Designing a nanobody against a bacterial glutaredoxin domain-containing protein

This site on a bacterial glutaredoxin domain-containing protein poses a mixed chemical problem. Hydrophobic side chains on a helix and a neighboring strand lie among acidic and basic ones, so a binder must cover nonpolar surface while leaving the charges either paired or solvated.

The target sequence is: MDYLVFTLPGCAKCDKIKDLLKARGFQAVEYDVSTKEGRNKIREYIKMLRRDSSGSVIIPTLIIEDNGQATAVLNSAEELDLWLKSRV

The starting nanobody is: QVQLVESGGGLVQAGGSLRLSCAASGFTFSNGIFGWYRQAPGKQRELVAAIGRSGRTGYADFVEGRFTISRGNAKNTVYLQMNSLSVEDTAVYYCATLLGYPNGGTYMYWGQGTQVTVSS

Modelled complex:
Amino acid sequence: MDYLVFTLPGCAKCDKIKDLLKARGFQAVEYDVSTKEGRNKIREYIKMLRRDSSGSVIIPTLIIEDNGQATAVLNSAEELDLWLKSRV
Amino acid sequence: QVQLVESGGGLVQAGGSLRLSCAASGFTFSNGIFGWYRQAPGKQRELVAAIGRSGRTGYADFVEGRFTISRGNAKNTVYLQMNSLSVEDTAVYYCATLLGYPNGGTYMYWGQGTQVTVSS
């Protein structure tokens, strides 16, 4: 399982989801979408992204991949906790 | 559309039991992973119990063996059996599901909640 988390500076929800991943012993690769590199990376997942009513991509976005295939796209620590506790 | 409707909440004395139900519609029930969450006044909403597609379960530490989540696939319903209730269990309880879509995206859907009140 690979964990990719897309964040913005100063994002409290981003901190919560990262803290949960760290507490559970998962290593996540963080992409800051305020940077060109982060925006280029998140674009690879453009068809899976959730957007708010203004059309902006919801941050944080956590993408969970198994063997290079996305298996979940999550936007909160609550969603991650459910996903982690319901697996297998 | 996706709909989750909770029922079975109410007032119960400490040490008592309640069974919550979550009727699901608008999606293929067997594809859903489900959770029960609760939120007490002034507190953050927290996961209580989870059940996967295979029927495997997970619980928050504070449950301490007192609650059991289950799913009745024939009735499109998720249950939470709550035993040995204490005042600390007083909260609004929410059913939630996490659904995947063909594009690989996932969405979480919530019920409106049912109040559980435990009196001493």

All structures here are modeled, and every statement about binding is a prediction drawn from them, not a measurement. Numbering runs sequentially along each chain and follows no antibody scheme.

At the start, the binder's framework lies against the helix: Y37, R45 and W110 meet target E78, and L47 touches target D81, L82 and K85. Binder I33 and A50 sit near the helix's end, while CDR3 reaches across to the strand and an adjacent loop. Each design modifies the best design so far and is compared with it.

The predicted effect of A to G at position 50 and G to A at position 58, both in CDR2, is greatly reduced target engagement. Binder A50 rests against target K85 and S86, and G58 grazes K85, but the variant has no reliable pose. Removing one methyl may leave a gap, or adding the other may crowd the helix.

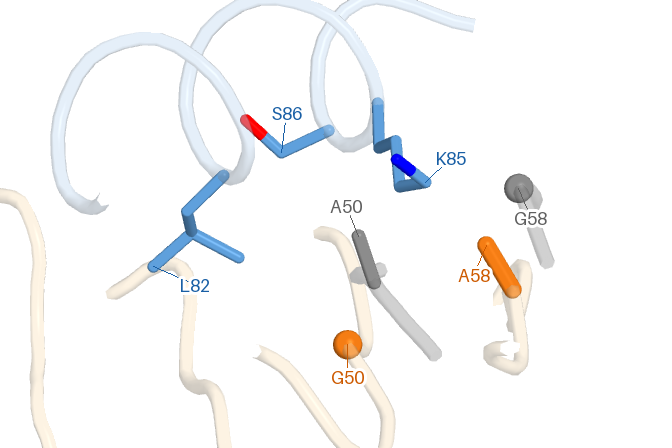
A to G at position 50 and G to A at position 58, with old side chains gray, new ones orange, and target L82, K85 and S86 blue. Throughout, dashed lines are the polar contacts of just the one model drawn; the text goes by what most predictions agree on, which may be fewer bonds.

In the presence of G to L at position 100, in CDR3, predicted binding appears unaffected. The glycine has no stable contact and the leucine only brushes target T71, probably burying too little surface to matter. The starting design stays.

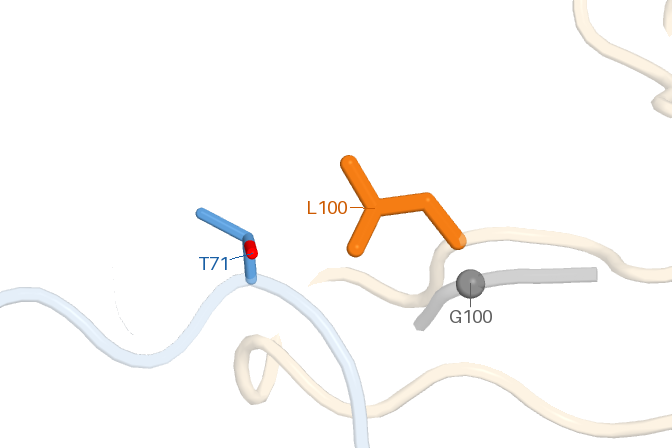
G to L at position 100, with target T71.

With G to T at position 104 applied, binding is expected to be maintained. This CDR3 glycine lightly touches target M48 and V73, the threonine only M48. Binder G58 gains a backbone hydrogen bond with target K85, while binder L98 loses its packing on target W83. These changes may cancel, and the substitution is not kept.

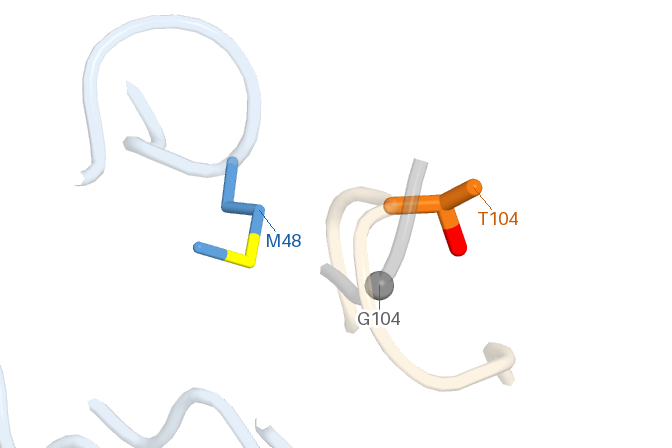
G to T at position 104, with target M48.

If the binder undergoes L to R at position 98, its complex is predicted to form far less readily. This CDR3 leucine nestles against target L74 and W83, and with arginine no convincing pose emerges. The likely cause is the cost of burying a charge among hydrophobic side chains.

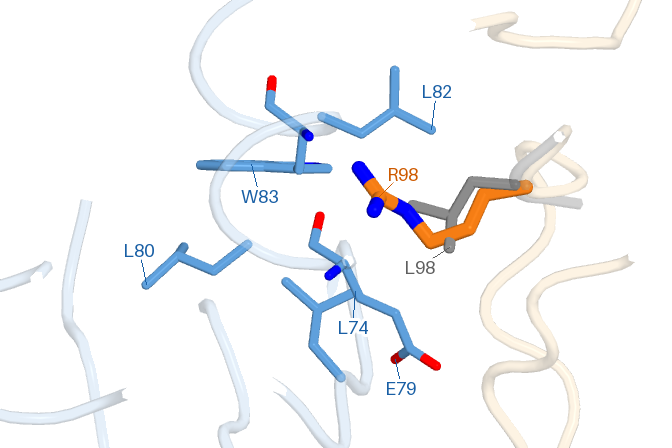
L to R at position 98, overlaid on the earlier pose, with target L74, E79, L82 and W83.

The predicted effect of Y to G at position 107 and M to F at position 108, in CDR3, is improved engagement, and both carry forward. Glycine gives up the tyrosine's packing against target R50. Phenylalanine covers target E79 and L82 as methionine does, perhaps more snugly with its rigid ring, though neither substitution is tested alone. Elsewhere, binder G58 and Y101 gain contacts with target K85 and M48, while binder I33, Y37 and T106 lose some of theirs.

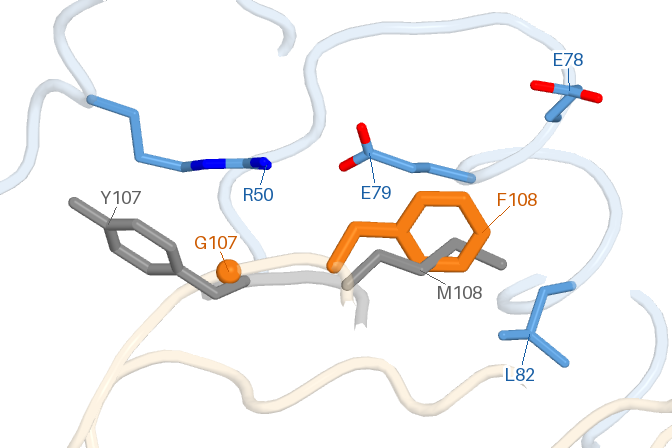
M to F at position 108 and Y to G at position 107, with target R50, E78, E79 and L82.

In the presence of G to E at position 107 and F to H at position 108, predicted binding appears diminished. Glutamate, like glycine, only grazes target R50. Histidine hydrogen-bonds to target E79 but leaves L82, and binder Y101 and W110 also lose packing. A polar bond may be poor compensation for nonpolar contact here.

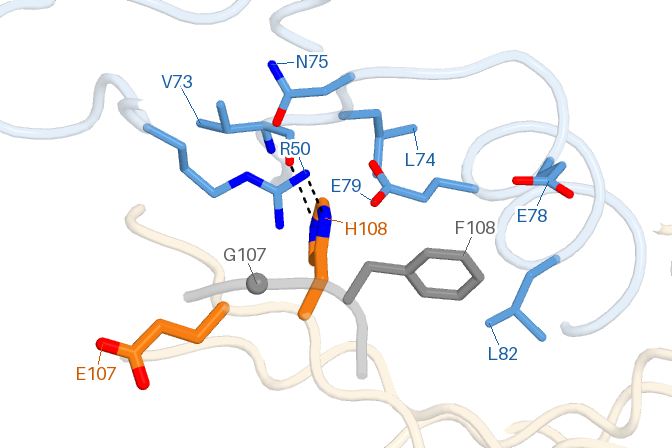
F to H at position 108 and G to E at position 107, with target R50, E79 and L82.

With R to S at position 56 and G to E at position 107 applied, binding is expected to be enhanced, and both are kept. In CDR2, the arginine's packing on target R87 gives way to a serine hydrogen bond with the backbone of target S86. Binder E107 hardly touches target R50, but its neighbor T106 now hydrogen-bonds to that arginine. Glutamate's presence here suggests that histidine is the liability in the preceding design.

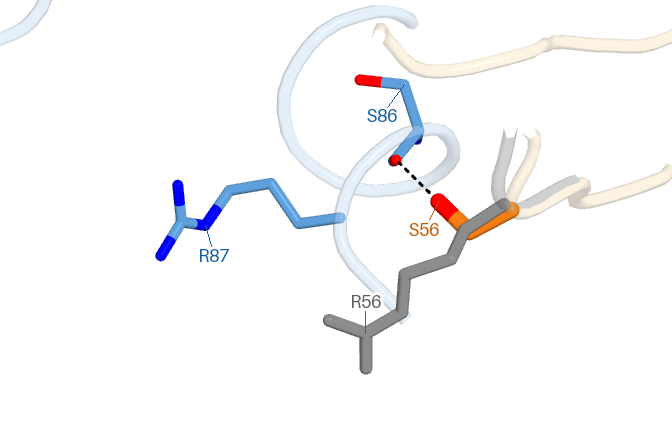
R to S at position 56, with target S86 and R87.

If the binder undergoes G to T at position 104 and F to W at position 108, its complex is predicted to form far less readily. Binder G104 skims the target strand and F108 covers target E79 and L82, whereas the variant cannot be placed with confidence. Since threonine is tolerated in the starting design, the bulky tryptophan is the likelier cause.

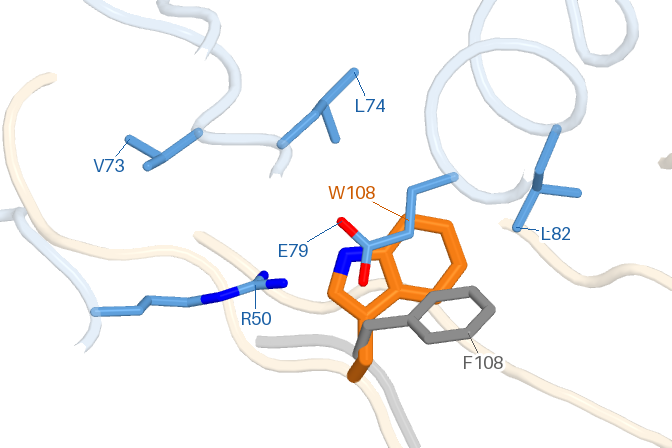
F to W at position 108, with target R50, L74, E79 and L82.

The predicted effect of A to I at position 50 and G to M at position 104 is sharply reduced engagement. Binder A50 fits against target K85 and S86, and G104 lies beside target M48 and the strand. No dependable pose remains, suggesting that at least one position lacks room for the larger side chain.

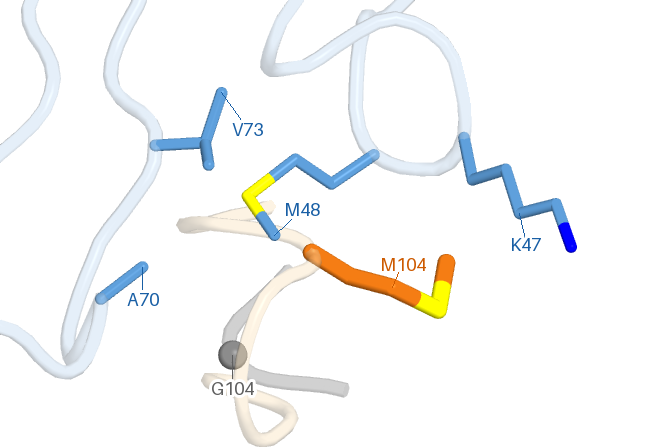
G to M at position 104, overlaid on the earlier pose, with target K47, M48, A70 and V73.

In the presence of G to L at position 52 and F to H at position 108, predicted binding appears greatly diminished. The variant has no settled pose. In CDR2, G52 just reaches target S86, so leucine may collide with the helix, while histidine may again give up contact with target L82.

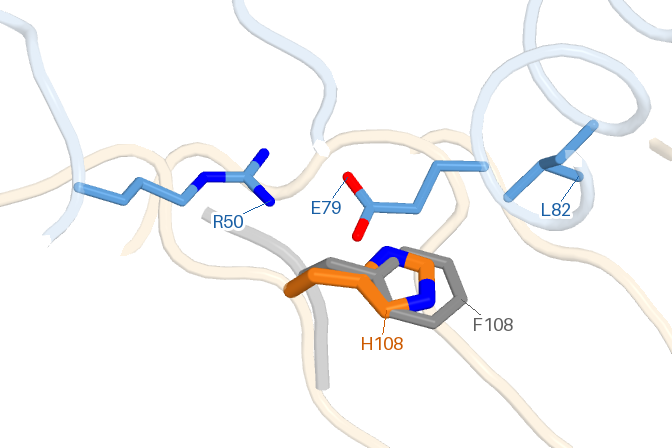
F to H at position 108, overlaid on the earlier pose, with target R50, E79 and L82.

With E to G at position 107 applied, binding is expected to be much reduced. Either residue only grazes target R50, so direct contact does not explain the loss, but the pose shifts and binder T106 stops packing on target A72. Glutamate may steady the loop or attract R50 from a distance. This points to glutamate as the source of the gain when it enters alongside S56.

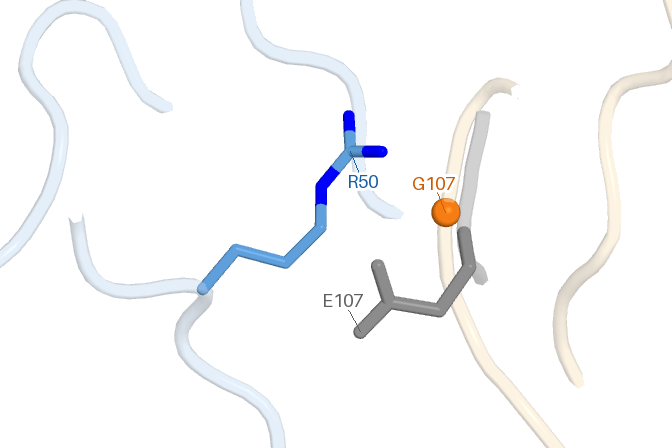
E to G at position 107, with target R50.

If the binder undergoes E to Y at position 107, its complex is predicted to form far less readily. Removing the acid near target R50 leaves no trustworthy pose. Tyrosine does pack against R50 in the starting design, so its fit seems to depend on the rest of the binder.

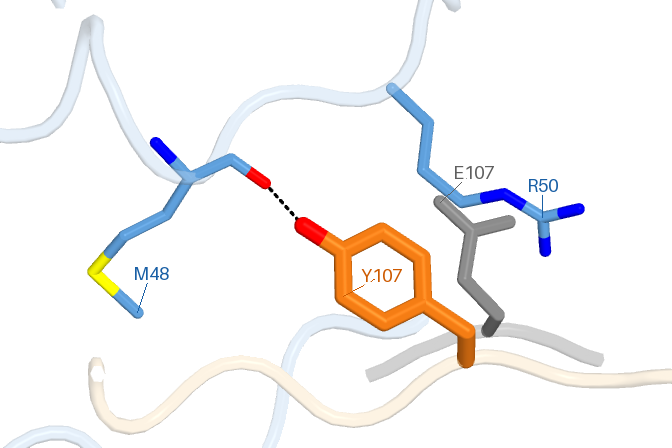
E to Y at position 107, with target M48 and R50.

The predicted effect of G to F at position 100 is improved engagement, and the substitution is kept. Where glycine has no steady partner, phenylalanine lies against target W83, and binder I33 regains contact with target S86. The ring probably supplies aromatic packing that the leucine tried earlier does not achieve.

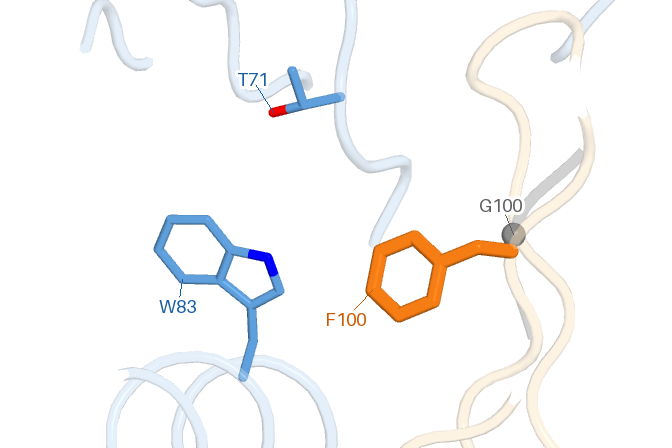
G to F at position 100, with target T71 and W83.

In the presence of S to V at position 56 and N to Y at position 103, predicted binding appears diminished. Valine has no hydroxyl to bond with the backbone of target S86. In CDR3, tyrosine packs against target M48, which asparagine only brushes. The lost bond may outweigh the new packing, but the two effects are not separated.

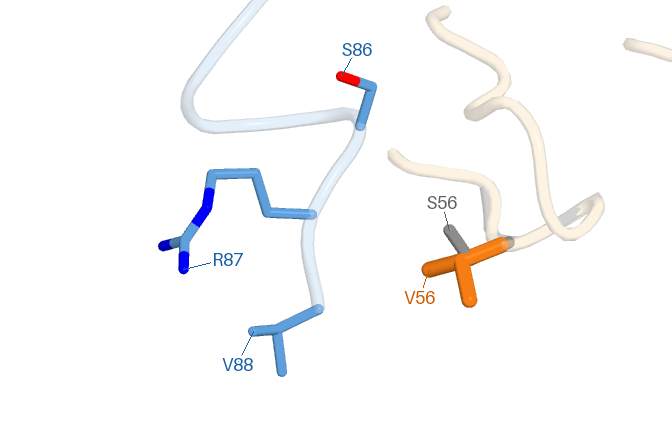
S to V at position 56, with target S86, R87 and V88.

With S to G at position 56, Y to W at position 59 and F to L at position 108 applied, binding is expected to be much reduced. Glycine loses the bond to target S86, and leucine keeps target E79 but misses L82. Either ring at CDR2 position 59 merely skims target K85. The losses plausibly dominate, despite a regained salt bridge between binder R45 and target E78.

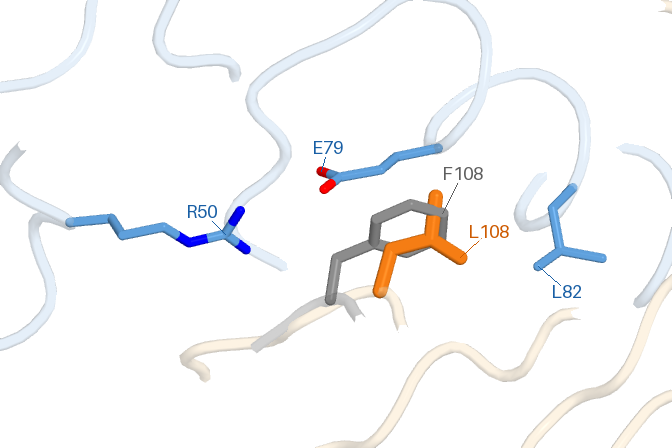
F to L at position 108, with target R50, E79 and L82.

If the binder undergoes S to R at position 56, L to I at position 99 and E to D at position 107, its complex is predicted to form more readily, and all three are kept. The shorter aspartate makes a salt bridge with target R50, and binder R45 pairs with target E78. Arginine 56 forfeits the bond to target S86, and CDR3 position 99 has no stable contact either way. The salt bridges are a plausible explanation, though no substitution is isolated.

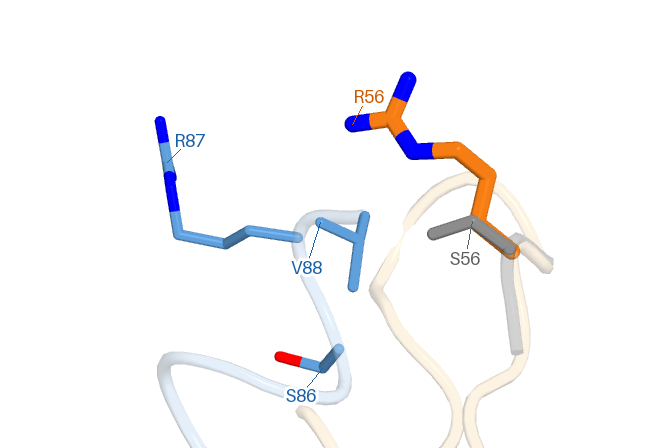
S to R at position 56, with target S86, R87 and V88.

This design is the best overall and is predicted to bind far better than the start, from which it differs by I99, F100, D107 and F108.

Its sequence is: QVQLVESGGGLVQAGGSLRLSCAASGFTFSNGIFGWYRQAPGKQRELVAAIGRSGRTGYADFVEGRFTISRGNAKNTVYLQMNSLSVEDTAVYYCATLIFYPNGGTDFYWGQGTQVTVSS

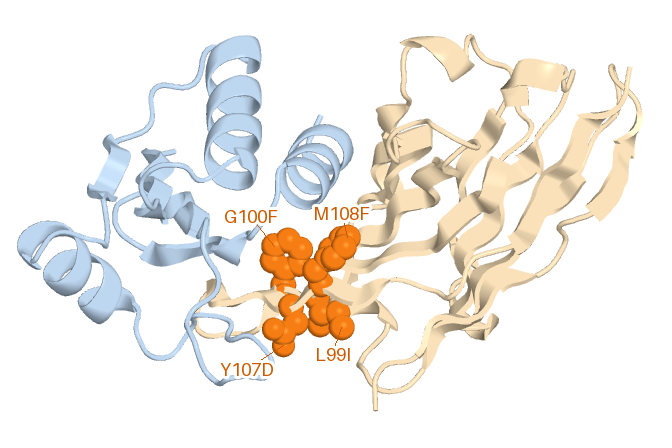
The whole final complex, with the target pale blue, the binder pale orange and the side chains that differ from the start as orange spheres.

The predictions favor a hydrophobic center bordered by paired charges. The center calls for binder leucine 98 against target L74 and W83, phenylalanine 100 against target W83, and phenylalanine 108 across target E79 and L82. At the border, an acid at binder position 107 faces target R50, while binder Y37, R45 and W110 surround target E78. Binder I33, L47 and A50 cover the helix, and binder G104 and T106 hydrogen-bond to the strand's backbone, with T106 also holding target R50.

The predictions disfavor arginine at binder position 98 and loss of the acid at 107. Less firmly, because these substitutions come in combinations, they argue against histidine, leucine or tryptophan at 108 and valine or glycine at 56, and for keeping alanine at 50 and small residues at 52 and 104.